Mutating a minibinder against a Deinococcus CARDB protein

The target is a CARDB domain-containing protein from Deinococcus, possibly a single domain of it: MKRITLRTDDDTADLPPYAGELAENGTLLQTGLLKNTGDVPLTSIRLRVSNTATLPASLTVTVGGVLLEEAEREVLTGPLAPGESLPLLLEWTAGAELISGEDSGAIVGTVS

The starting binder is: GKKRRVESANMFDPDEKEILLTYDDDGNYYIFYLDENDDLVREKVSKEEAEEYKKRPNVKVRKLEIQ

The two are predicted to dock like this:
Amino acid sequence: MKRITLRTDDDTADLPPYAGELAENGTLLQTGLLKNTGDVPLTSIRLRVSNTATLPASLTVTVGGVLLEEAEREVLTGPLAPGESLPLLLEWTAGAELISGEDSGAIVGTVS
Amino acid sequence: GKKRRVESANMFDPDEKEILLTYDDDGNYYIFYLDENDDLVREKVSKEEAEEYKKRPNVKVRKLEIQ
Repeated sequence: MKRITLRTDDDTADLPPYAGELAENGTLLQTGLLKNTGDVPLTSIRLRVSNTATLPASLTVTVGGVLLEEAEREVLTGPLAPGESLPLLLEWTAGAELISGEDSGAIVGTVS
Repeated sequence: GKKRRVESANMFDPDEKEILLTYDDDGNYYIFYLDENDDLVREKVSKEEAEEYKKRPNVKVRKLEIQ
């Protein structure tokens, strides 16, 4: 089975979906792991970030040192064995002219 | 000053029909899914609707962690 899961930094639990309040000039930061939780090596993990269209704030996601974009990017440089992980950094940032509202974002991707 | 509520989810299922149902400590329920253009959609749902979604095989349920 091919599978990836977001995990806490200490790899004791699944990383829950993140929520918070972002203020003007503010930052919300979450770290974790992207883990191969399947039972076969993965040779490709292609990821992108998808946001709602009303987003004046920015969601920045880095996996394995690769900055994700709206177009898919490969994050592996070599196979990822079962139980191995890549570092995950997820950051919401806002500028000085933030308006009130709600934004959502997701990491979207496929493995092979 | 002005504030925005922000939420993040992950959608790693190769079958893009998966629905992520979330809930928070305030009793709000949401679904996340990818539309026909692979764009993220977030919809607030009632508790009753959430209970119906939980019965579907393609729904994952997760608690939102508010930071």

All structures here are modeled, and the effects on binding are computed estimates that no experiment has tested.

Does M11→F make this binder stickier in the model? Binder M11 lies in a loop, with no contacts to assign because the starting design cannot be placed reliably on the target. Yes, it is predicted to be stickier, and it becomes the best design so far. F11 rests against target A106, and its backbone hydrogen-bonds with I107 and G109. The rigid ring may help settle the loop along this target strand.

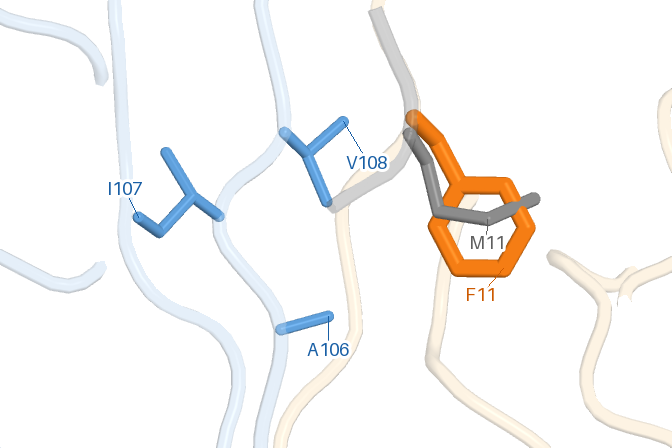
M11→F beside target A106, I107 and V108, with the old side chain gray, the new one orange and the target's residues blue. Only one of the repeated predictions is pictured each time, with dashes for its possible hydrogen bonds; some don't hold up in repeat predictions, and the text doesn't count them.

Is predicted binding stronger or weaker with K3→W/L40→N? Binder K3 forms a salt bridge with target E21, while binder L40 lies against target T52 and S104 through A106. Much weaker, with no dependable pose. Losing the charge pair, the nonpolar contact or both could be responsible.

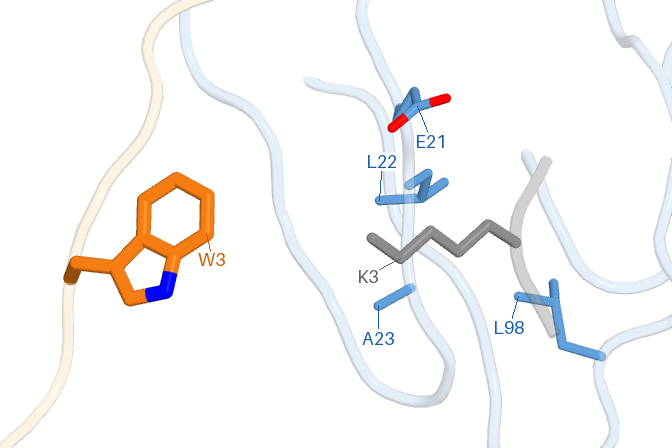
K3→W, overlaid on the earlier pose, near target E21, L22, A23 and L98.

Could N10→G boost the modeled affinity? N10, in the binder's loop, leans on target L6. No, predicted binding stays about level, and the mutation is not kept. Glycine only grazes target L6 and I107, suggesting that the asparagine side chain adds little.

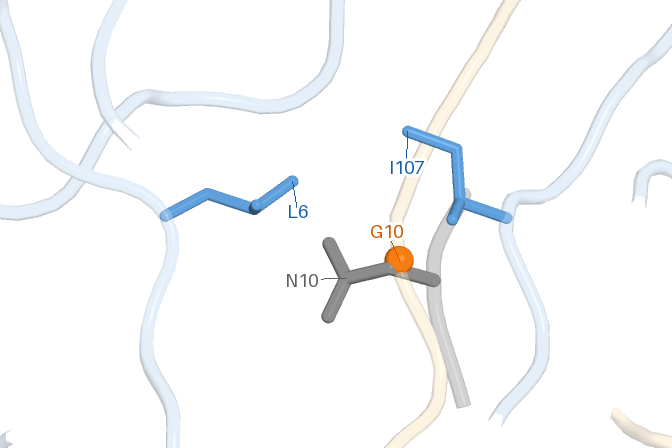
N10→G near target L6 and I107.

Is the target predicted to be bound less tightly after R5→Y/R42→D/L64→M? Binder R5 pairs its backbone with target G101 and D103, binder R42 forms a salt bridge with target E102, and binder L64 contacts target P17 and A19. Yes, less tightly in the model, and the placement becomes uncertain. Aspartate may repel E102, though the three mutations cannot be judged separately.

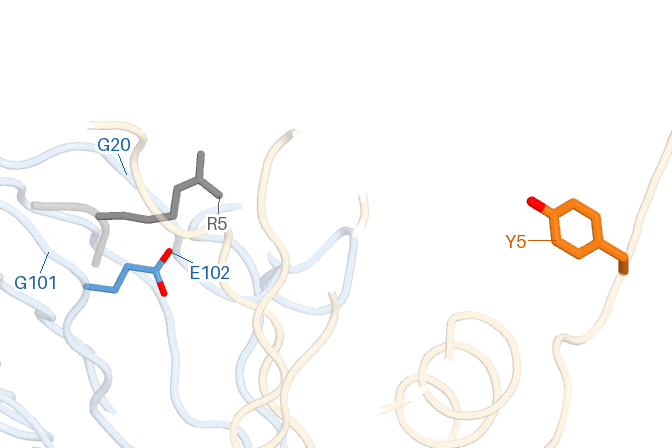
R5→Y, overlaid on the earlier pose, near target G20, G101 and E102.

Is V6→G/F11→M expected to make for a stickier binder? V6, on the binder's first strand, nestles against target L22 and W92 and bonds to the G20 backbone, while binder F11 rests on target A106. No, it is predicted to be far less sticky, and no reliable pose emerges. Glycine removes nonpolar bulk and may loosen the strand, while methionine undoes the earlier gain.

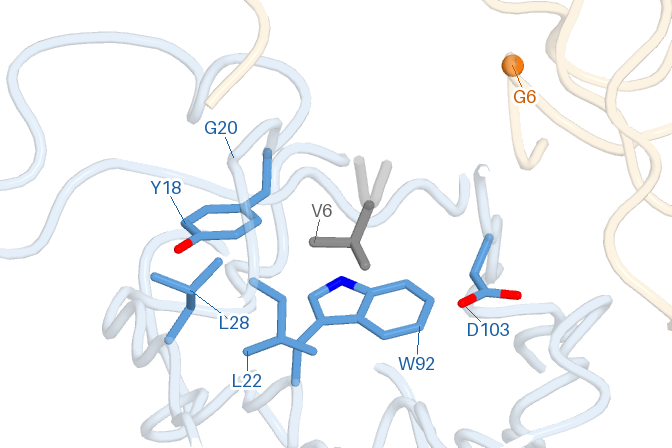
V6→G, overlaid on the earlier pose, among target Y18, L22, L28 and W92.

Should we expect stronger or weaker binding from E65→V? E65, near the binder's C-terminus, just brushes target A19. Neither; the prediction is about equal, so E65 stays. Valine is just as distant, which probably leaves its chemistry little to act on.

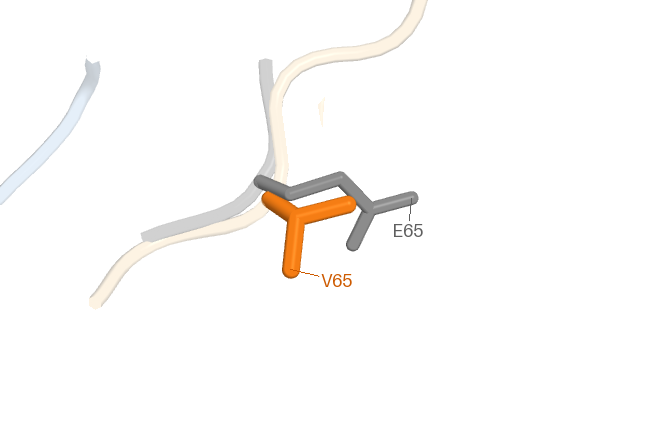
E65→V, with no target residue close enough to be drawn.

Could R42→M raise the computed affinity? R42, on the binder's fourth strand, pairs with the negative charge of target E102. No, it is predicted to reduce binding, and the pose is no longer trustworthy. Methionine is long but uncharged, so this lone mutation suggests that the salt bridge matters.

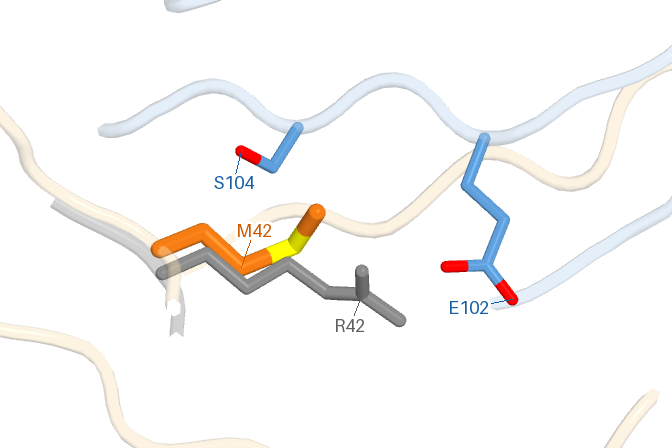
R42→M beside target E102 and S104.

Is the target expected to be held less tightly after V6→Q? Binder V6 sits against target L22 and W92. Yes, far less tightly, and the model finds no convincing placement. A polar amide probably suits this hydrophobic patch poorly.

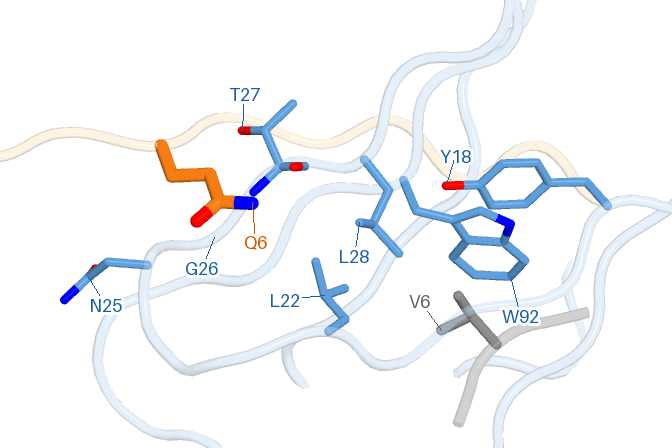
V6→Q, overlaid on the earlier pose, near target Y18, L22, L28 and W92.

Does F11→L/L34→M/E65→Y make the binder stickier in the model? Binder F11 contacts target A106, binder L34 contacts target V108, and binder E65 hardly reaches target A19. No, it is computed to be less sticky, with an unresolved pose. Losing the ring at 11 would fit the earlier results, but either other mutation may contribute.

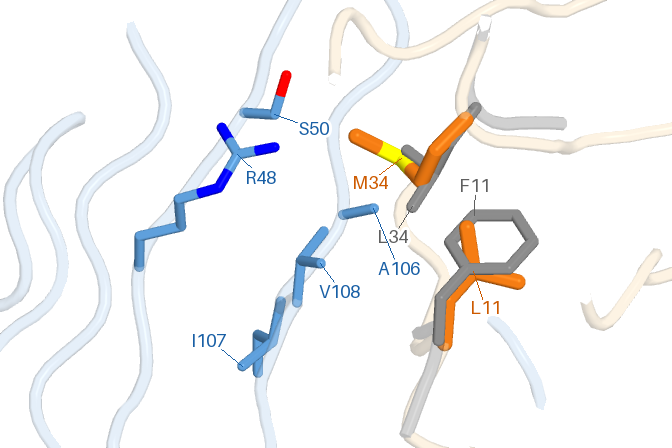
F11→L and L34→M near target R48, S50, A106, I107 and V108.

Which word fits the R5→Q/V6→A/L40→G variant's predicted binding, stronger or weaker? Binder R5 bonds to the backbone of target G101 and D103, binder V6 meets target L22 and W92, and binder L40 covers target T52 and S104 through A106. Weaker. Q5 and A6 preserve the backbone bonds, and A6 still reaches the hydrophobic patch. G40 bonds to target S50 through its backbone but gives up the leucine's packing, a plausible part of the cost.

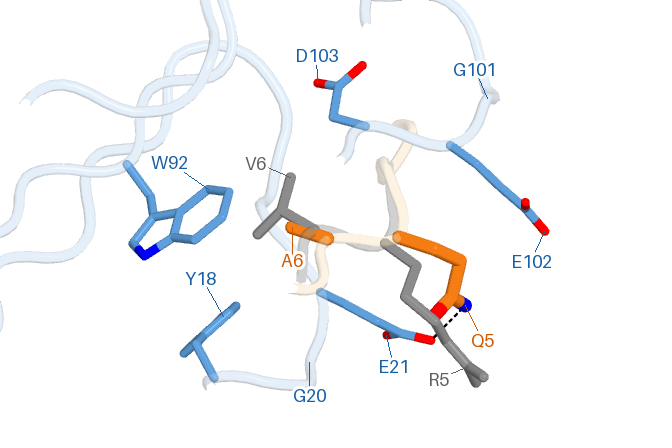
V6→A and R5→Q near target Y18, G20, W92 and G101 through D103.

Could R4→E/R42→E boost predicted binding? Binder R4 lies along target L98 through G101 and forms a salt bridge with D103, while binder R42 forms one with target E102. No, the model predicts a large drop and cannot settle on a pose. Both glutamates would face acidic target residues, so repulsion is a likely cause.

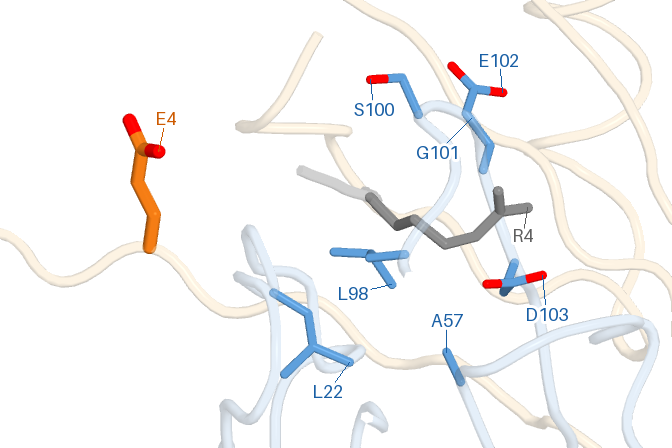
R4→E, overlaid on the earlier pose, near target L22, L98, E102 and D103.

Will modeled binding be looser after V6→F/E7→T? Binder V6 touches target L22 and W92, and binder E7 touches target A19 while pairing with the D103 and G105 backbone. No, it is predicted to be about equally tight, and the variant is set aside. F6 extends to target Y18 and L28, and T7 hydrogen-bonds to target S104, but binder K3 loses its salt bridge. The patch appears to have room for a ring, with gains and losses perhaps canceling.

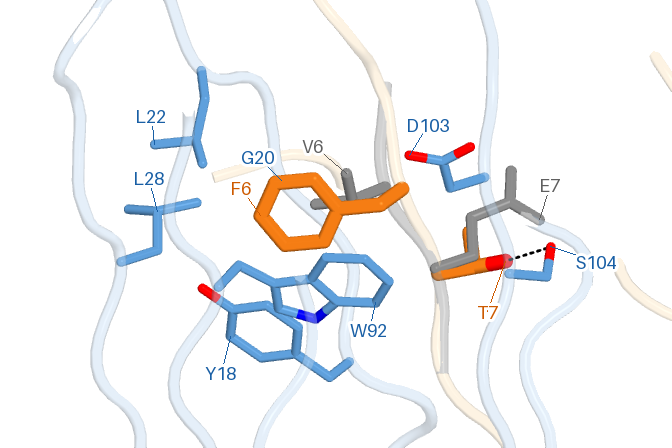
V6→F and E7→T among target Y18, L22, L28, W92 and S104.

Is R4→L/N10→T computed to give a stickier binder? Binder R4 has its salt bridge with target D103 and hydrogen bonds to the backbone of I99, S100 and E102, while binder N10 leans on target L6. Yes, it is predicted to be far stickier, and this is now the best design so far. L4 packs against target A57 and L98 and keeps its backbone pairing with L22. T10 meets target P17 and bonds to the I107 backbone, which binder A9 and F11 release. A better nonpolar fit, the realigned loop or both may explain the gain.

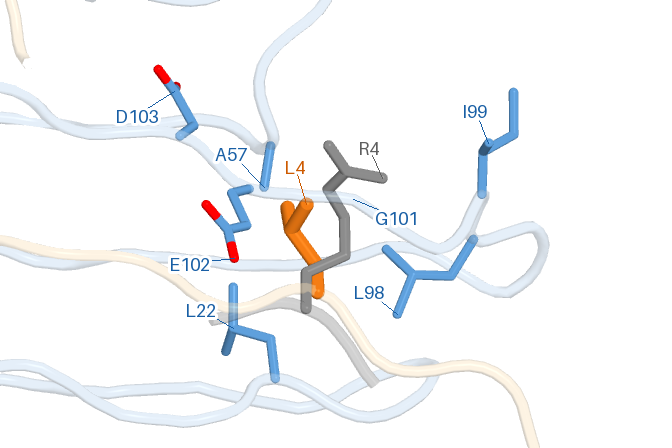
R4→L among target L22, A57, L98, G101 and D103.

Does the model call L4→R/R42→M/E65→Q stronger or weaker? Binder L4 contacts target A57 and L98, binder R42 pairs with target E102, and binder E65 now lies along target P16 through A19 with backbone hydrogen bonds. Much weaker. R4 regains its salt bridge with D103, but M42 cannot form one with E102, and Q65 retains only P16. Binder A9 bonds to target I107 again, hinting that the loop has slipped back, though no single mutation can be blamed.

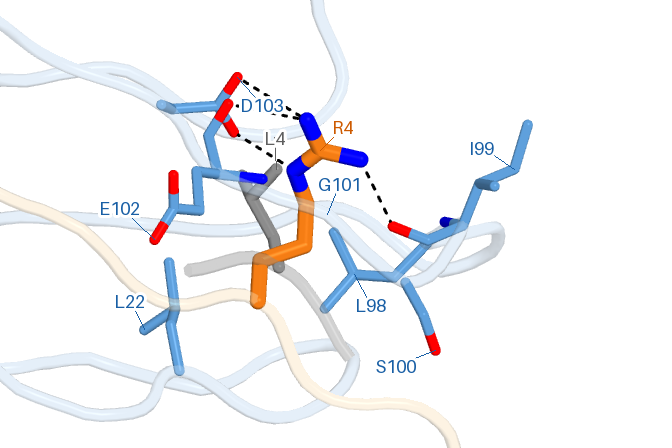
L4→R near target L22 and L98 through D103.

Could T10→Y/F12→V/T22→W improve the modeled affinity? Binder T10 and T22 both touch target P17, and T10 bonds to the I107 backbone. Binder F12 rests on target A106 and pairs with the backbone of I107 and G109. No, predicted binding falls sharply. W22 still meets P17, but Y10 and V12 only skim the target and lose their backbone bonds. The loop's strand pairing seems to have come apart.

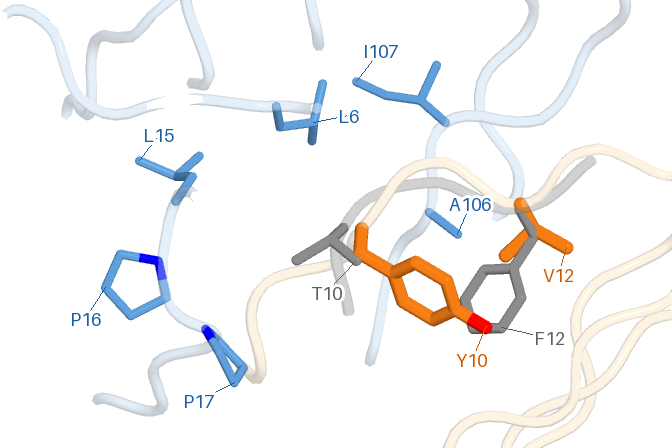
T10→Y and F12→V near target L6, P17, A106 and I107.

Is the target expected to be bound less tightly after E7→Y/T10→G/E65→Q? Binder E7 contacts target A19 and hydrogen-bonds to S104, binder T10 meets target P17 and I107, and binder E65 runs along target P16 through A19. No, it is predicted to be bound far more tightly, making this the best design so far. All three positions keep their backbone bonds, and Y7 lies against A19 and S104. Binder R42 now hydrogen-bonds to S104, and binder L20 reaches P17. Such modest changes do not clearly explain the gain, although shedding negative charge near an acidic target surface may help.

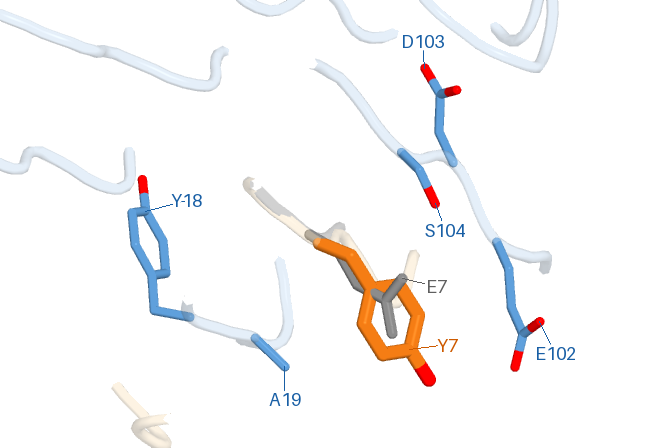
E7→Y near target Y18, A19, E102, D103 and S104.

Does G10→Y/F11→Q/L64→I add stickiness in the model? Binder G10 bonds to the target I107 backbone, binder F11 now sits among target I4, L6, L47, I107 and G109, and binder L64 covers target P17 through A19. No, the variant is predicted to be far less sticky. Y10 gains contacts around target L6 and P17 but loses its backbone bond, and I64 loses target Y18. Q11 packs only against I4, so trading a ring for an amide in this hydrophobic cluster is a likely contributor.

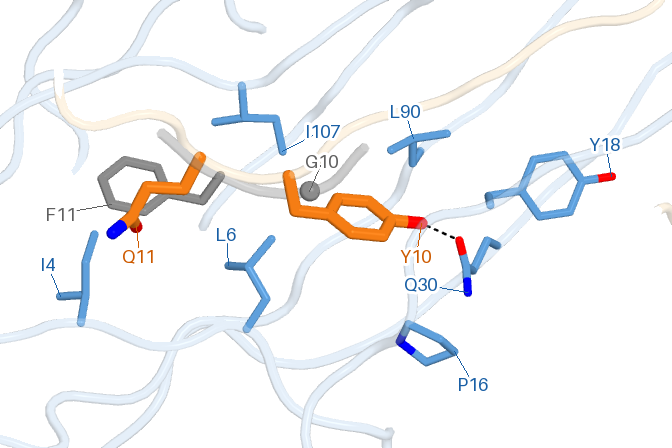
G10→Y and F11→Q among target I4, L6, P16, Q30 and I107.

Is binding computed to be stronger or weaker with K3→G? Binder K3 forms a salt bridge with target E21, and its backbone hydrogen-bonds to target S100. Much weaker. Glycine loses both interactions, and neighboring binder L4 and Y7 lose some packing. The lysine probably secures this end of the strand through both its charge and a less flexible backbone.

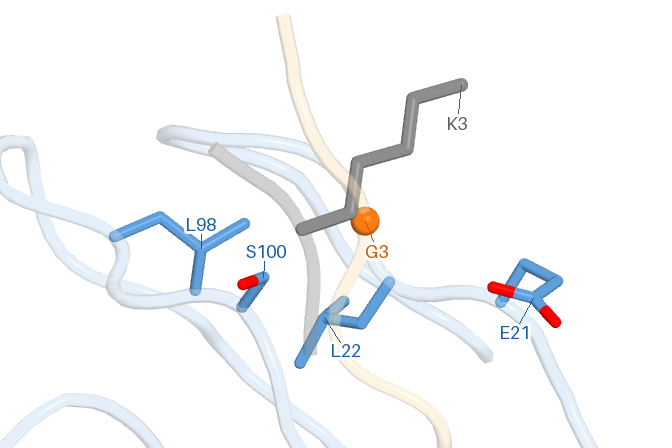
K3→G near target E21, L22, L98 and S100.

The best design overall carries R4→L/E7→Y/N10→G/M11→F/E65→Q. It has a confidently modeled interface and is predicted to bind far better than the start. Its sequence is: GKKLRVYSAGFFDPDEKEILLTYDDDGNYYIFYLDENDDLVREKVSKEEAEEYKKRPNVKVRKLQIQ

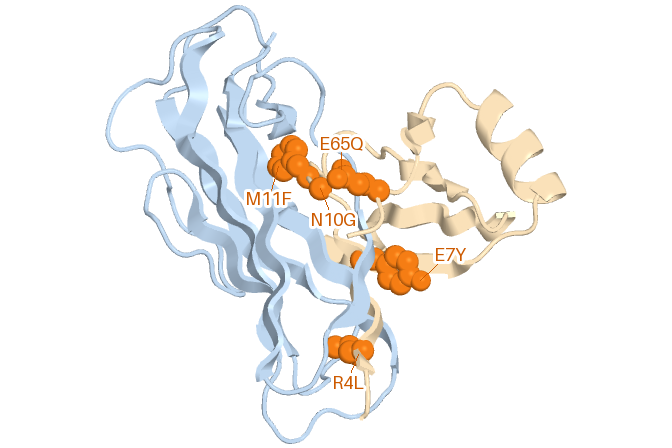
The whole final complex, with the target pale blue, the binder pale orange and the side chains that differ from the start as orange spheres.

What does this target want from a binder? The predictions favor backbone pairing by binder residues 4 through 12 with the target strands at Y18 through L22 and G101 through G109, supported by the binder's tail along target P16 through A19. They favor an aromatic ring at binder 11 for the cluster around target I4, L6 and I107, and a nonpolar side chain at binder 6 beside target W92. Positive charges at binder 3 and 42 suit target E21 and E102. Binder L4, Y7, G10, F12, L40, L64 and Q65 belong to the best predicted combination, though their individual contributions remain uncertain.

The predictions disfavor glutamine at binder 6 and removal of the charge at 3 or 42. With less certainty, because other mutations came along, they also disfavor glycine at 6, acids at 4 or 42, tyrosine at 10, and loss of the rings at 11 and 12 or the leucine at 40.